A minibinder for a DUF1854 domain-containing protein

The target is a DUF1854 domain-containing protein from Verrucomicrobiota, or possibly one domain of it.

Target sequence: MSTTPPPDISFEQDALGRLILIAPGGTRHVNVHPAKMFPLTEKDHWISIQSENSREILCVEDPQTLPEPSRSLLLGALARRDFVPIIQVIHRIVRMADGHQWHVTTDRGDTTFEVETDESIQNLGHGRLVIVDRRNTRYLIPSVPSLDRVSKRKLEHYY

Starting binder sequence: PSSEEILQEYKFALERGFKFGLLTLESLEQILKRKLEKHPDDKEITSWLKRMLKKVEKKMEEEKQ

In silico complex, binder last:
């Protein structure tokens, strides 16, 4: 198989345990989120390296081509990670003693998760929101204006 | 996995990635071309991959303007 030479990239981990991508040219991307694209058919190839706003910075075709420590850092961060679920409908948000419980339909199925108030809903501009639940799972709303009217109304007081 | 299961996985990763800005156009193009090489004899999969690649290439050309 003919391959393009791998990009000159590397990974580091900061003192908080966050994964850092050093992209070609040396640009540092803090707190990146790797995602397996093909867990059924090609589980250890095509790893999308996502920014905090769930936009891809670059894709790693084969992590085995990375030198240490980058290979181990990437593979360790990748365990149990799939693409971010996309919230399609917000059914309700219920006040709790220490935050809010969200009942939503995503493109990965219906789910319920808990959100702490002050840090957990990230407005990325242009209607793009990332919601981080108490277990540090990320959910994406790609466009708030594209949500149904009821879902939009439920969000008004939370971002 | 069956051809149906493979195609469903590709749609979830690639079509969704394109639609919601989860993947760059460059990554989409590279991946689609490599997957076409992998499935030369499965007409359902190759037909879908070719249609998706055409969409990605059209978008890439629009962004060059």
């Amino acid at each position: 198989m003919s391959t393009t030479p791998p990009p000159d990239i590397s990974f580091e981990q900061d003192a908080l345990g966050r994964l850092i991508l050093i992209a070609p040219g040396g640009t540092r991307h803090v707190n990146v989120h790797p995602a397996k694209m093909f867990p059924l058919t090609e589980k250890d190839h095509w790893i999308s390296i996502q920014s905090e706003n769930s936009r891809e910075i670059l894709c790693v075709e084969d992590p085995q081509t990375l030198p240490e420590p980058s290979r181990s850092l990437l593979l360790g961060a990748l365990a149990r990670r799939d693409f971010v679920p996309i919230i399609q409908v917000i059914h309700r948000i219920v006040r709790m003693a220490d935050g809010h419980q969200w009942h939503v339909t995503t493109d990965r199925g219906d789910t319920t998760f808990e959100v702490e108030t002050d840090e957990s809903i990230q407005n990325l501009g242009h209607g793009r929101l990332v919601i981080v639940d108490r277990r540090n799972t990320r959910y994406l709303i790609p466009s708030v204006p594209s949500l149904d009217r009821v879902s939009k109304r439920k969000l008004e007081h939370y971002y | 996995p069956s051809s149906e299961e493979i195609l469903q996985e590709y749609k979830f990763a690639l079509e969704r990635g394109f639609k919601f800005g989860l993947l760059t156009l460059e990554s989409l193009e590279q991946i689609l071309k490599r997957k076409l090489e992998k499935h030369p004899d499965d007409k359902e999969i190759t037909s879908w991959l070719k249609r998706m690649l055409k969409k990605v290439e059209k978008k890439m050309e629009e962004e060059k303007q």

All structures and effects described here are computed from models of the interface, and none has been measured.

The mutant F12E + R34I comes out far behind the starting binder in the prediction. Binder Glu12 forms a salt bridge with target Arg108, where Phe12 used to pack, but it also lies near the like charge of target Asp107. Binder Ile34 still rests against target Trp46 but cannot replace the salt bridge from Arg34 to target Glu61. Either electrostatic cost could contribute. The starting binder remains the working design, the best so far and the one on which the next mutant is built.

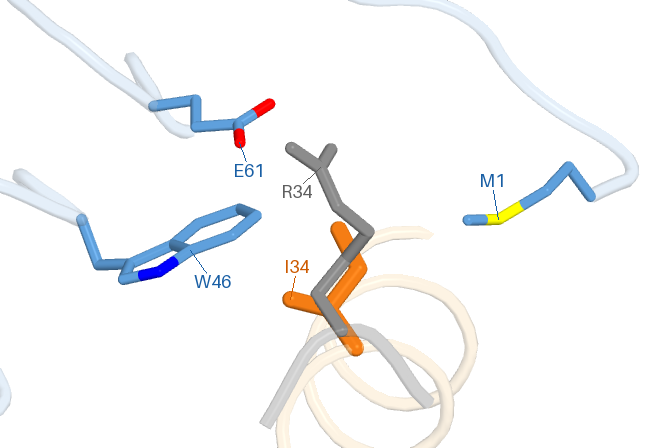
R34I beside target Met1, Trp46 and Glu61, with the old side chain in gray, the new one in orange and target residues in blue. Dashes in these pictures mark polar contacts in a single prediction; the text follows the consensus of the predictions, so the two can differ.

E9N + Y10V is predicted to be very harmful. The mutant cannot be placed on the target with confidence, so its contacts are unknown. In the working design, binder Glu9 lies against target Phe38 and Leu40 and hydrogen bonds to the backbone of Leu40 and Thr41 and to the Thr41 side chain. Binder Tyr10 also touches that phenylalanine. The shorter replacements may fall short of this target loop.

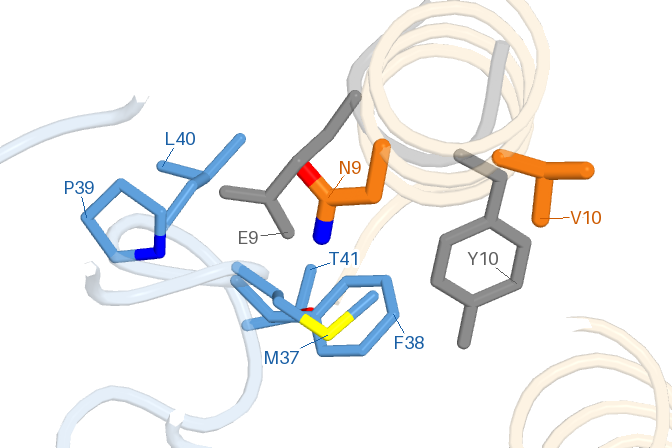
E9N + Y10V laid onto the earlier design's pose, near target Phe38, Leu40 and Thr41.

With F12H + L23V, the modelled interface deteriorates. Binder His12 finds no steady partner, whereas Phe12 lay against target Arg108. Binder Val23 keeps target Met37 and Glu56 but no longer reaches Phe83 as leucine did. Both substitutions remove nonpolar surface, a plausible source of the loss.

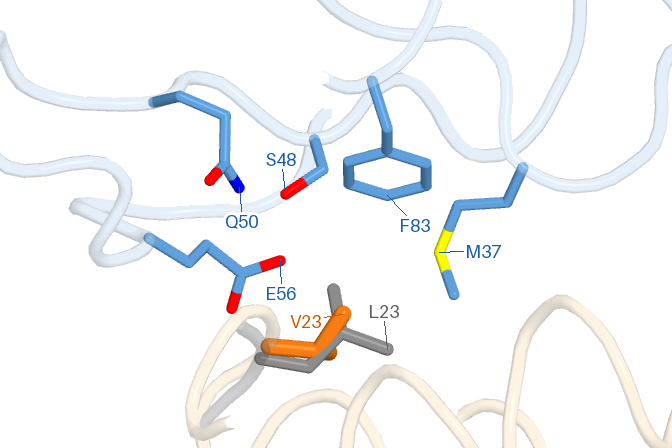
L23V with target Met37, Glu56 and Phe83.

R16Y + K38R is computed to be unfavorable. Binder Arg16 had a salt bridge to target Asp107, a hydrogen bond to the Val84 backbone and contact with Ile86. The uncharged Tyr16 instead meets target Gln122 and Arg138, and binder Phe12 moves over to target Leu124 and Val130. Binder Arg38 preserves the salt bridge to target Glu42, so the rearrangement along the first helix is the likelier cause.

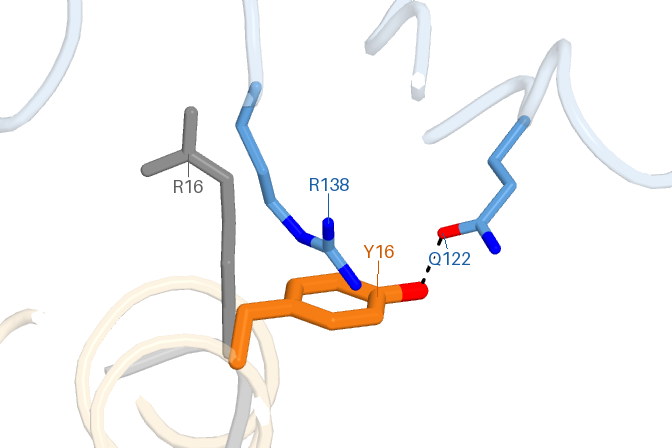
R16Y near target Gln122 and Arg138, with the old binder laid onto the new pose.

R16L + S27H falls far behind in the prediction. No reliable pose emerges. Leucine cannot supply the charge or hydrogen bonding of binder Arg16, and histidine is much bulkier than binder Ser27, which hydrogen bonds to target Glu56. Which change matters more is unclear.

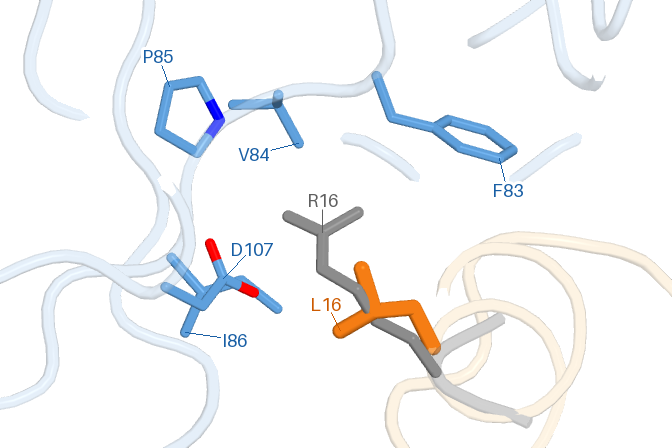
R16L laid onto the earlier design's pose, near target Val84, Ile86 and Asp107.

For P1F + K35F, the modelled interface improves. At the binder's N-terminus, Phe1 covers target Leu40 and Thr41, where proline reached only Leu40. On the second helix, binder Phe35 gives up the lysine's salt bridge to target Glu42 but lies against Phe38, Glu42 and Trp46. Binder Tyr10 gains a hydrogen bond to that glutamate. Broader aromatic packing may outweigh the lost charge pair. This mutant becomes the working design.

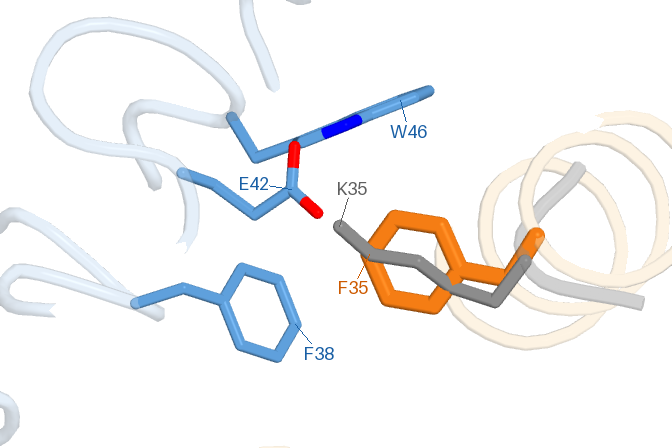
K35F with target Phe38, Glu42 and Trp46.

E9Y + Y10M is computed to be strongly unfavorable. The model gives no trustworthy placement. A tyrosine at binder position 9 probably cannot reproduce the carboxylate's hydrogen bonds to the target's Leu40 and Thr41 loop, and methionine lacks the hydroxyl that binder Tyr10 offers to target Glu42.

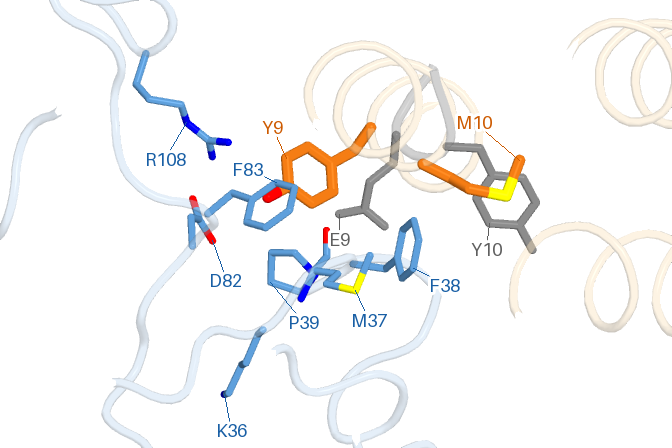
E9Y + Y10M laid onto the earlier design's pose, near target Met37, Phe38 and Pro39.

The prediction puts T24R + S27K far behind. The hydroxyls of binder Thr24 and Ser27 both hydrogen bond to target Glu56. Arg24 retains only the backbone hydrogen bond, and Lys27 lies against target Cys59 instead. Neither positive side chain forms a salt bridge with the glutamate, which suggests that short, well-placed donors suit it better here.

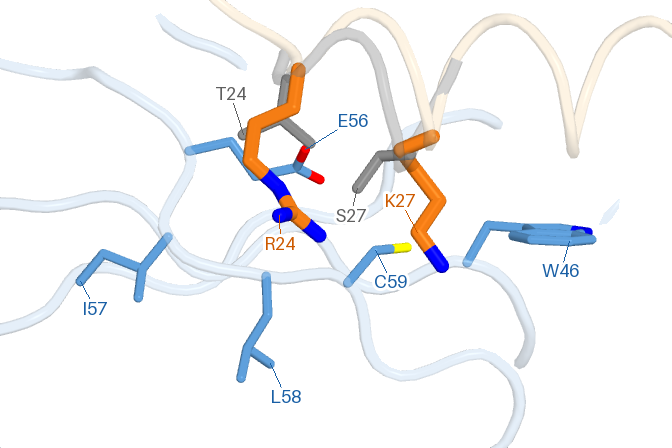
T24R + S27K with target Trp46, Glu56 and Cys59.

L22I + Y23's predecessor is leucine, and the paired substitution L22I + L23Y is predicted to be helpful. In the binder's loop, Ile22 loses the leucine's contacts with target Gln50, Phe83, Val84 and Leu140 but makes a backbone-to-backbone hydrogen bond with target Glu56. Binder Tyr23 keeps target Met37 and Glu56 and trades Phe83 for Ser48. The first helix also shifts, taking binder Phe12 from target Asp107 and Arg108 to Ser120, Gln122 and Val132. The gain may reflect this whole repositioning. Both substitutions enter the working design.

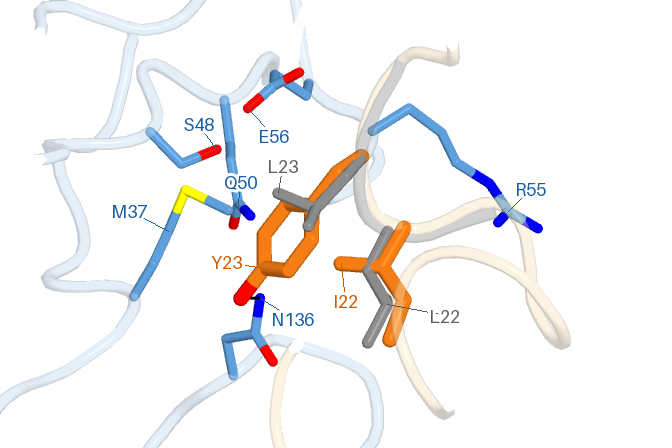
L22I + L23Y near target Met37, Ser48 and Glu56, with the old binder laid onto the new pose.

Under E9L + K38N, the modelled interface deteriorates sharply. The pose is too uncertain to give contacts. Leucine has no polar group to replace the hydrogen bonds of binder Glu9, and neutral asparagine cannot keep the salt bridge from binder Lys38 to target Glu42.

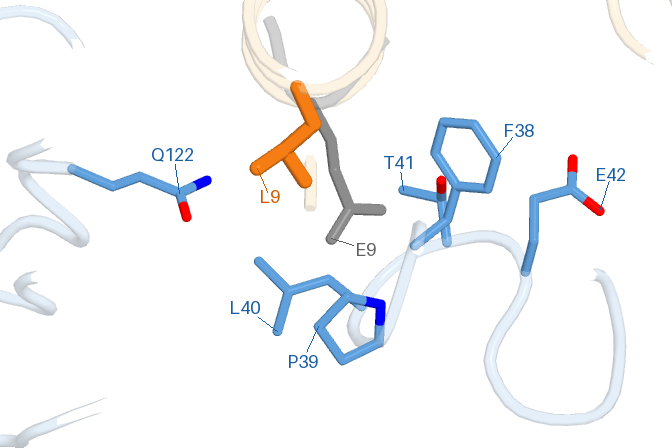
E9L laid onto the earlier design's pose, near target Phe38, Leu40 and Thr41.

E9Q + S27I is predicted to be very harmful. Binder Gln9 still touches target Leu40 and Thr41, but the glutamate's hydrogen bonds are gone despite the similar shape. This hints that the loop needs the carboxylate itself. Binder Ile27, however, also abandons target Glu56 for Cys59, and binder Thr24 loses a hydrogen bond to Glu56, so both polar sites are disturbed.

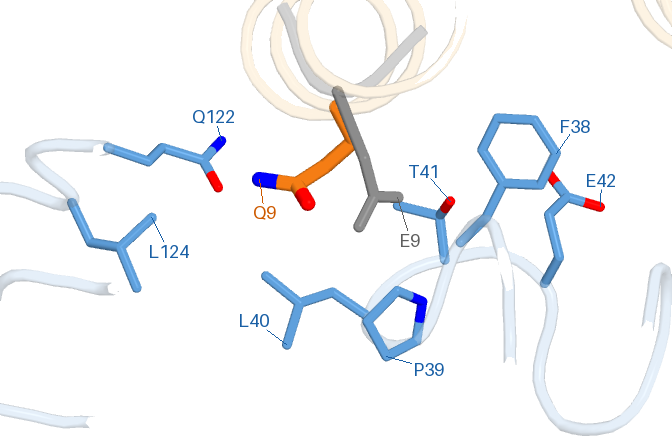
E9Q with target Phe38, Leu40 and Thr41.

E9L + Y23Q comes out far behind in the prediction. Its placement on the target is unresolved. The binder again lacks the Glu9 carboxylate, and it also loses the Tyr23 ring that lay against target Met37, Ser48 and Glu56. The similar outcome of E9L + K38N points toward the shared substitution without isolating it.

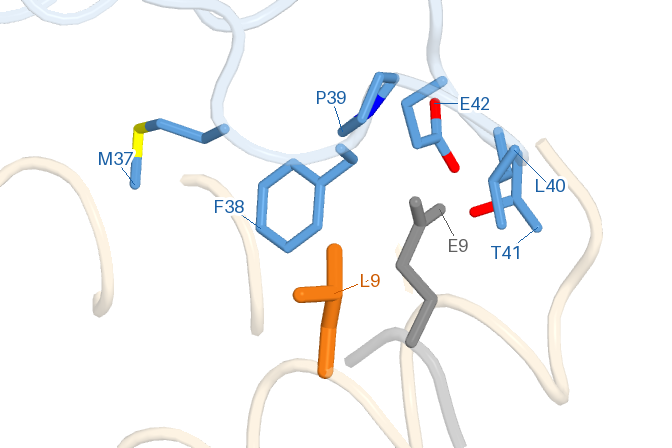
E9L laid onto the earlier design's pose, near target Met37, Phe38, Leu40 and Thr41.

F20E + F35K is predicted to be harmless, scoring about level with the working design. Binder Phe20 had touched target Thr117 and made a backbone hydrogen bond to Arg55, while Glu20 has no steady contact. Binder Lys35 gives up target Trp46 but restores the salt bridge to Glu42, which may offset the lost packing. Neither substitution is carried forward.

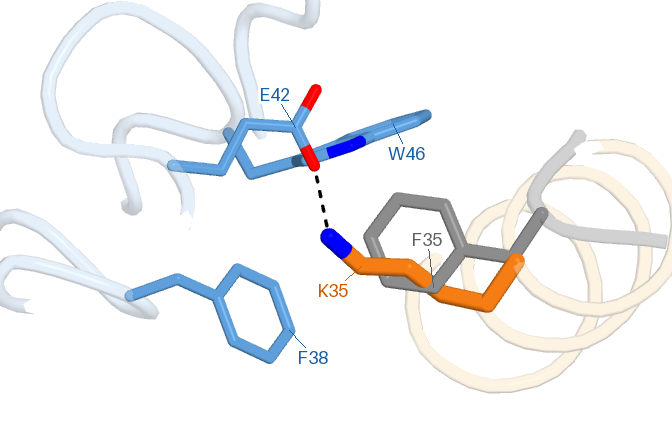
F35K with target Phe38, Glu42 and Trp46.

Q8L + E9V is computed to be strongly unfavorable. Binder Gln8 only grazed target Asn123, and Leu8 gains a backbone hydrogen bond to target Gln122. Binder Val9, though, merely brushes target Phe38 and Leu40 and makes none of the glutamate's hydrogen bonds. New contacts, including a salt bridge from binder Glu5 to target Arg128, apparently do not compensate.

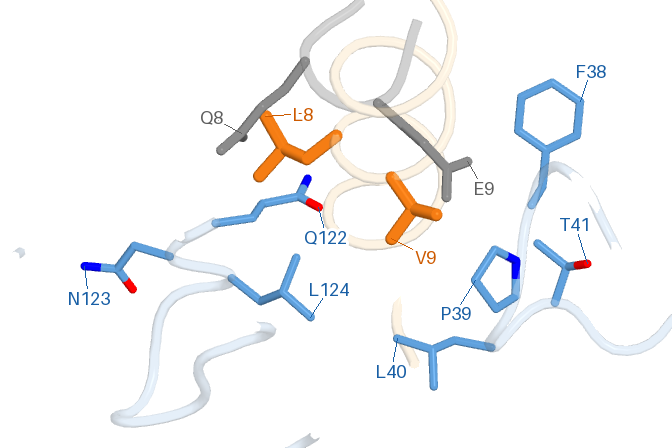
Q8L + E9V with target Phe38, Leu40, Thr41, Gln122 and Asn123.

With I22L + Y23K, the modelled interface deteriorates greatly. Binder Lys23 forms a salt bridge with target Glu56 but loses Ser48. Meanwhile, hydrogen bonds to Glu56 disappear from the binder's backbone at positions 22 and 24 and from its Ser27. A new charge pair seems a poor exchange for that network.

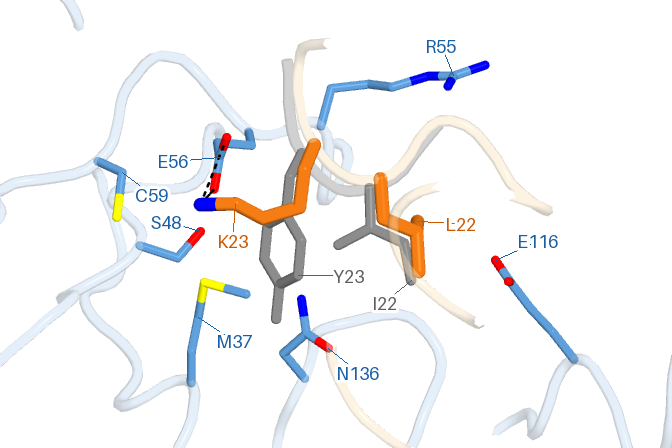
I22L + Y23K with target Met37, Ser48 and Glu56.

The prediction leaves A13L + F20E far behind. Binder Leu13 touches target Phe38 just as alanine did, and Glu20 scarcely reaches target Arg55. Binder Arg16 loses its hold on target Ser120 and Val132. Since F20E was tolerated alongside F35K, the larger side chain at position 13 is the main suspect, perhaps because it pushes the helix away.

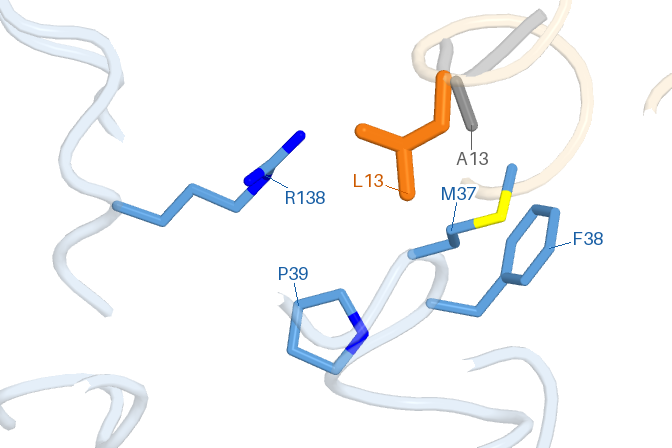
A13L with target Met37, Phe38 and Pro39.

E15T + Q30R comes out ahead in the prediction. Binder Glu15 had no steady contact, whereas Thr15 rests on target Glu119. Binder Arg30 exchanges the glutamine's contact with target Trp46 for a hydrogen bond to the Cys59 backbone. Binder Lys19 gains a salt bridge to target Asp118, and binder Arg16 and Phe20 both engage target Glu119. Removing a negative charge may let the helix settle against this acidic loop. The pair joins the working design.

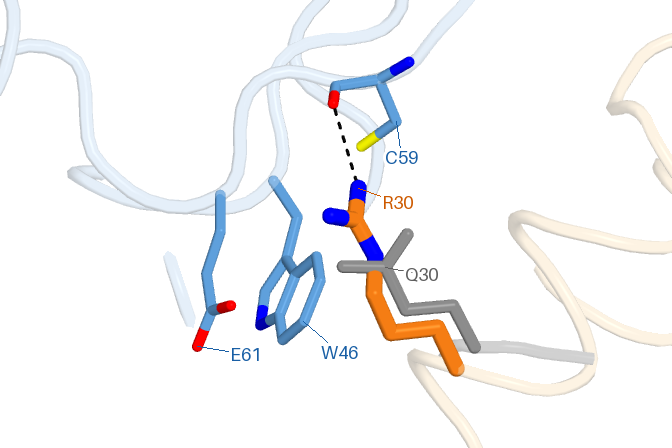
Q30R with target Trp46, Cys59 and Glu61.

K19E + R30A is predicted to be harmful. The charge reversal at binder position 19 removes the salt bridge to target Asp118, and binder Arg16 and Phe20 lose their contacts with target Glu119. Binder Ala30 is too short to bond to the target's Cys59 backbone and only skims Trp46. Either loss could account for the result, and the working design is unchanged.

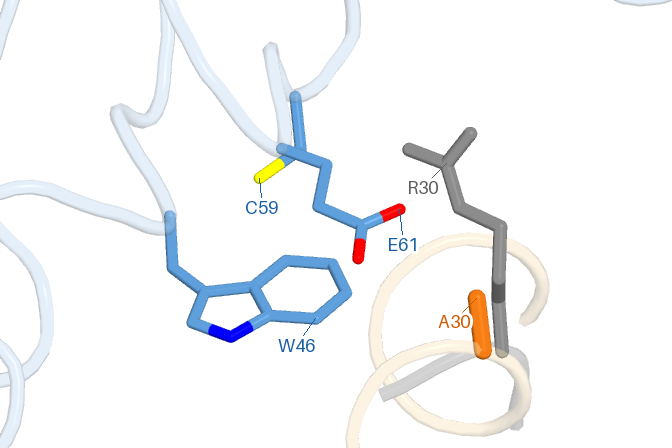
R30A with target Trp46, Cys59 and Glu61.

The best design overall carries P1F + E15T + L22I + L23Y + Q30R + K35F. It comes out far ahead of the starting binder in the prediction, and its interface is modelled with confidence.

Final binder sequence: FSSEEILQEYKFALTRGFKFGIYTLESLERILKRFLEKHPDDKEITSWLKRMLKKVEKKMEEEKQ

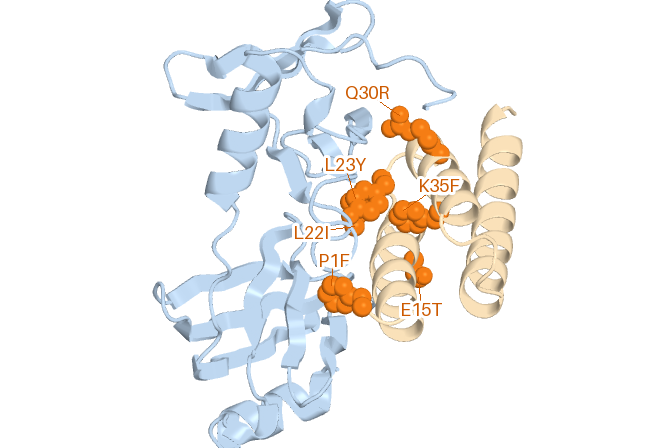
The final complex, with the target in pale blue, the binder in pale orange and the side chains that differ from the start as orange spheres.

The predictions favor a binder that combines well-placed polar groups with nonpolar packing, although the paired substitutions leave each position's share uncertain. The clearest preference is for binder Glu9, hydrogen bonded to target Leu40 and Thr41. Every mutant that replaces it falls far behind, even the one with glutamine. Target Glu56 is best met by the binder backbone at positions 22 and 24 and by the small hydroxyl side chains of Thr24 and Ser27. Mutants that bring long basic side chains to positions 23, 24 or 27 fare badly.

Around target Met37, Phe38 and Trp46, the models favor binder Tyr10, Leu14, Tyr23, Ile31 and Phe35, with a small alanine at position 13, though lysine at 35 appears tolerable. Binder Phe1 covers target Leu40 and Thr41, and binder Phe12 lies against the target's Glu119 to Gln122 stretch and Val132.

At the edges, the predictions favor binder Arg34 and Lys38 opposite target Glu61 and Glu42, with binder Arg30 reaching the target's Cys59 backbone. Beside target Asp118 and Glu119, they favor a neutral residue at binder position 15, a hydrogen-bonding Arg16 and a positive Lys19. Acidic side chains at binder positions 12, 15 and 19 are best avoided, as is any new salt bridge that costs the hydrogen bonds to target Thr41 or Glu56.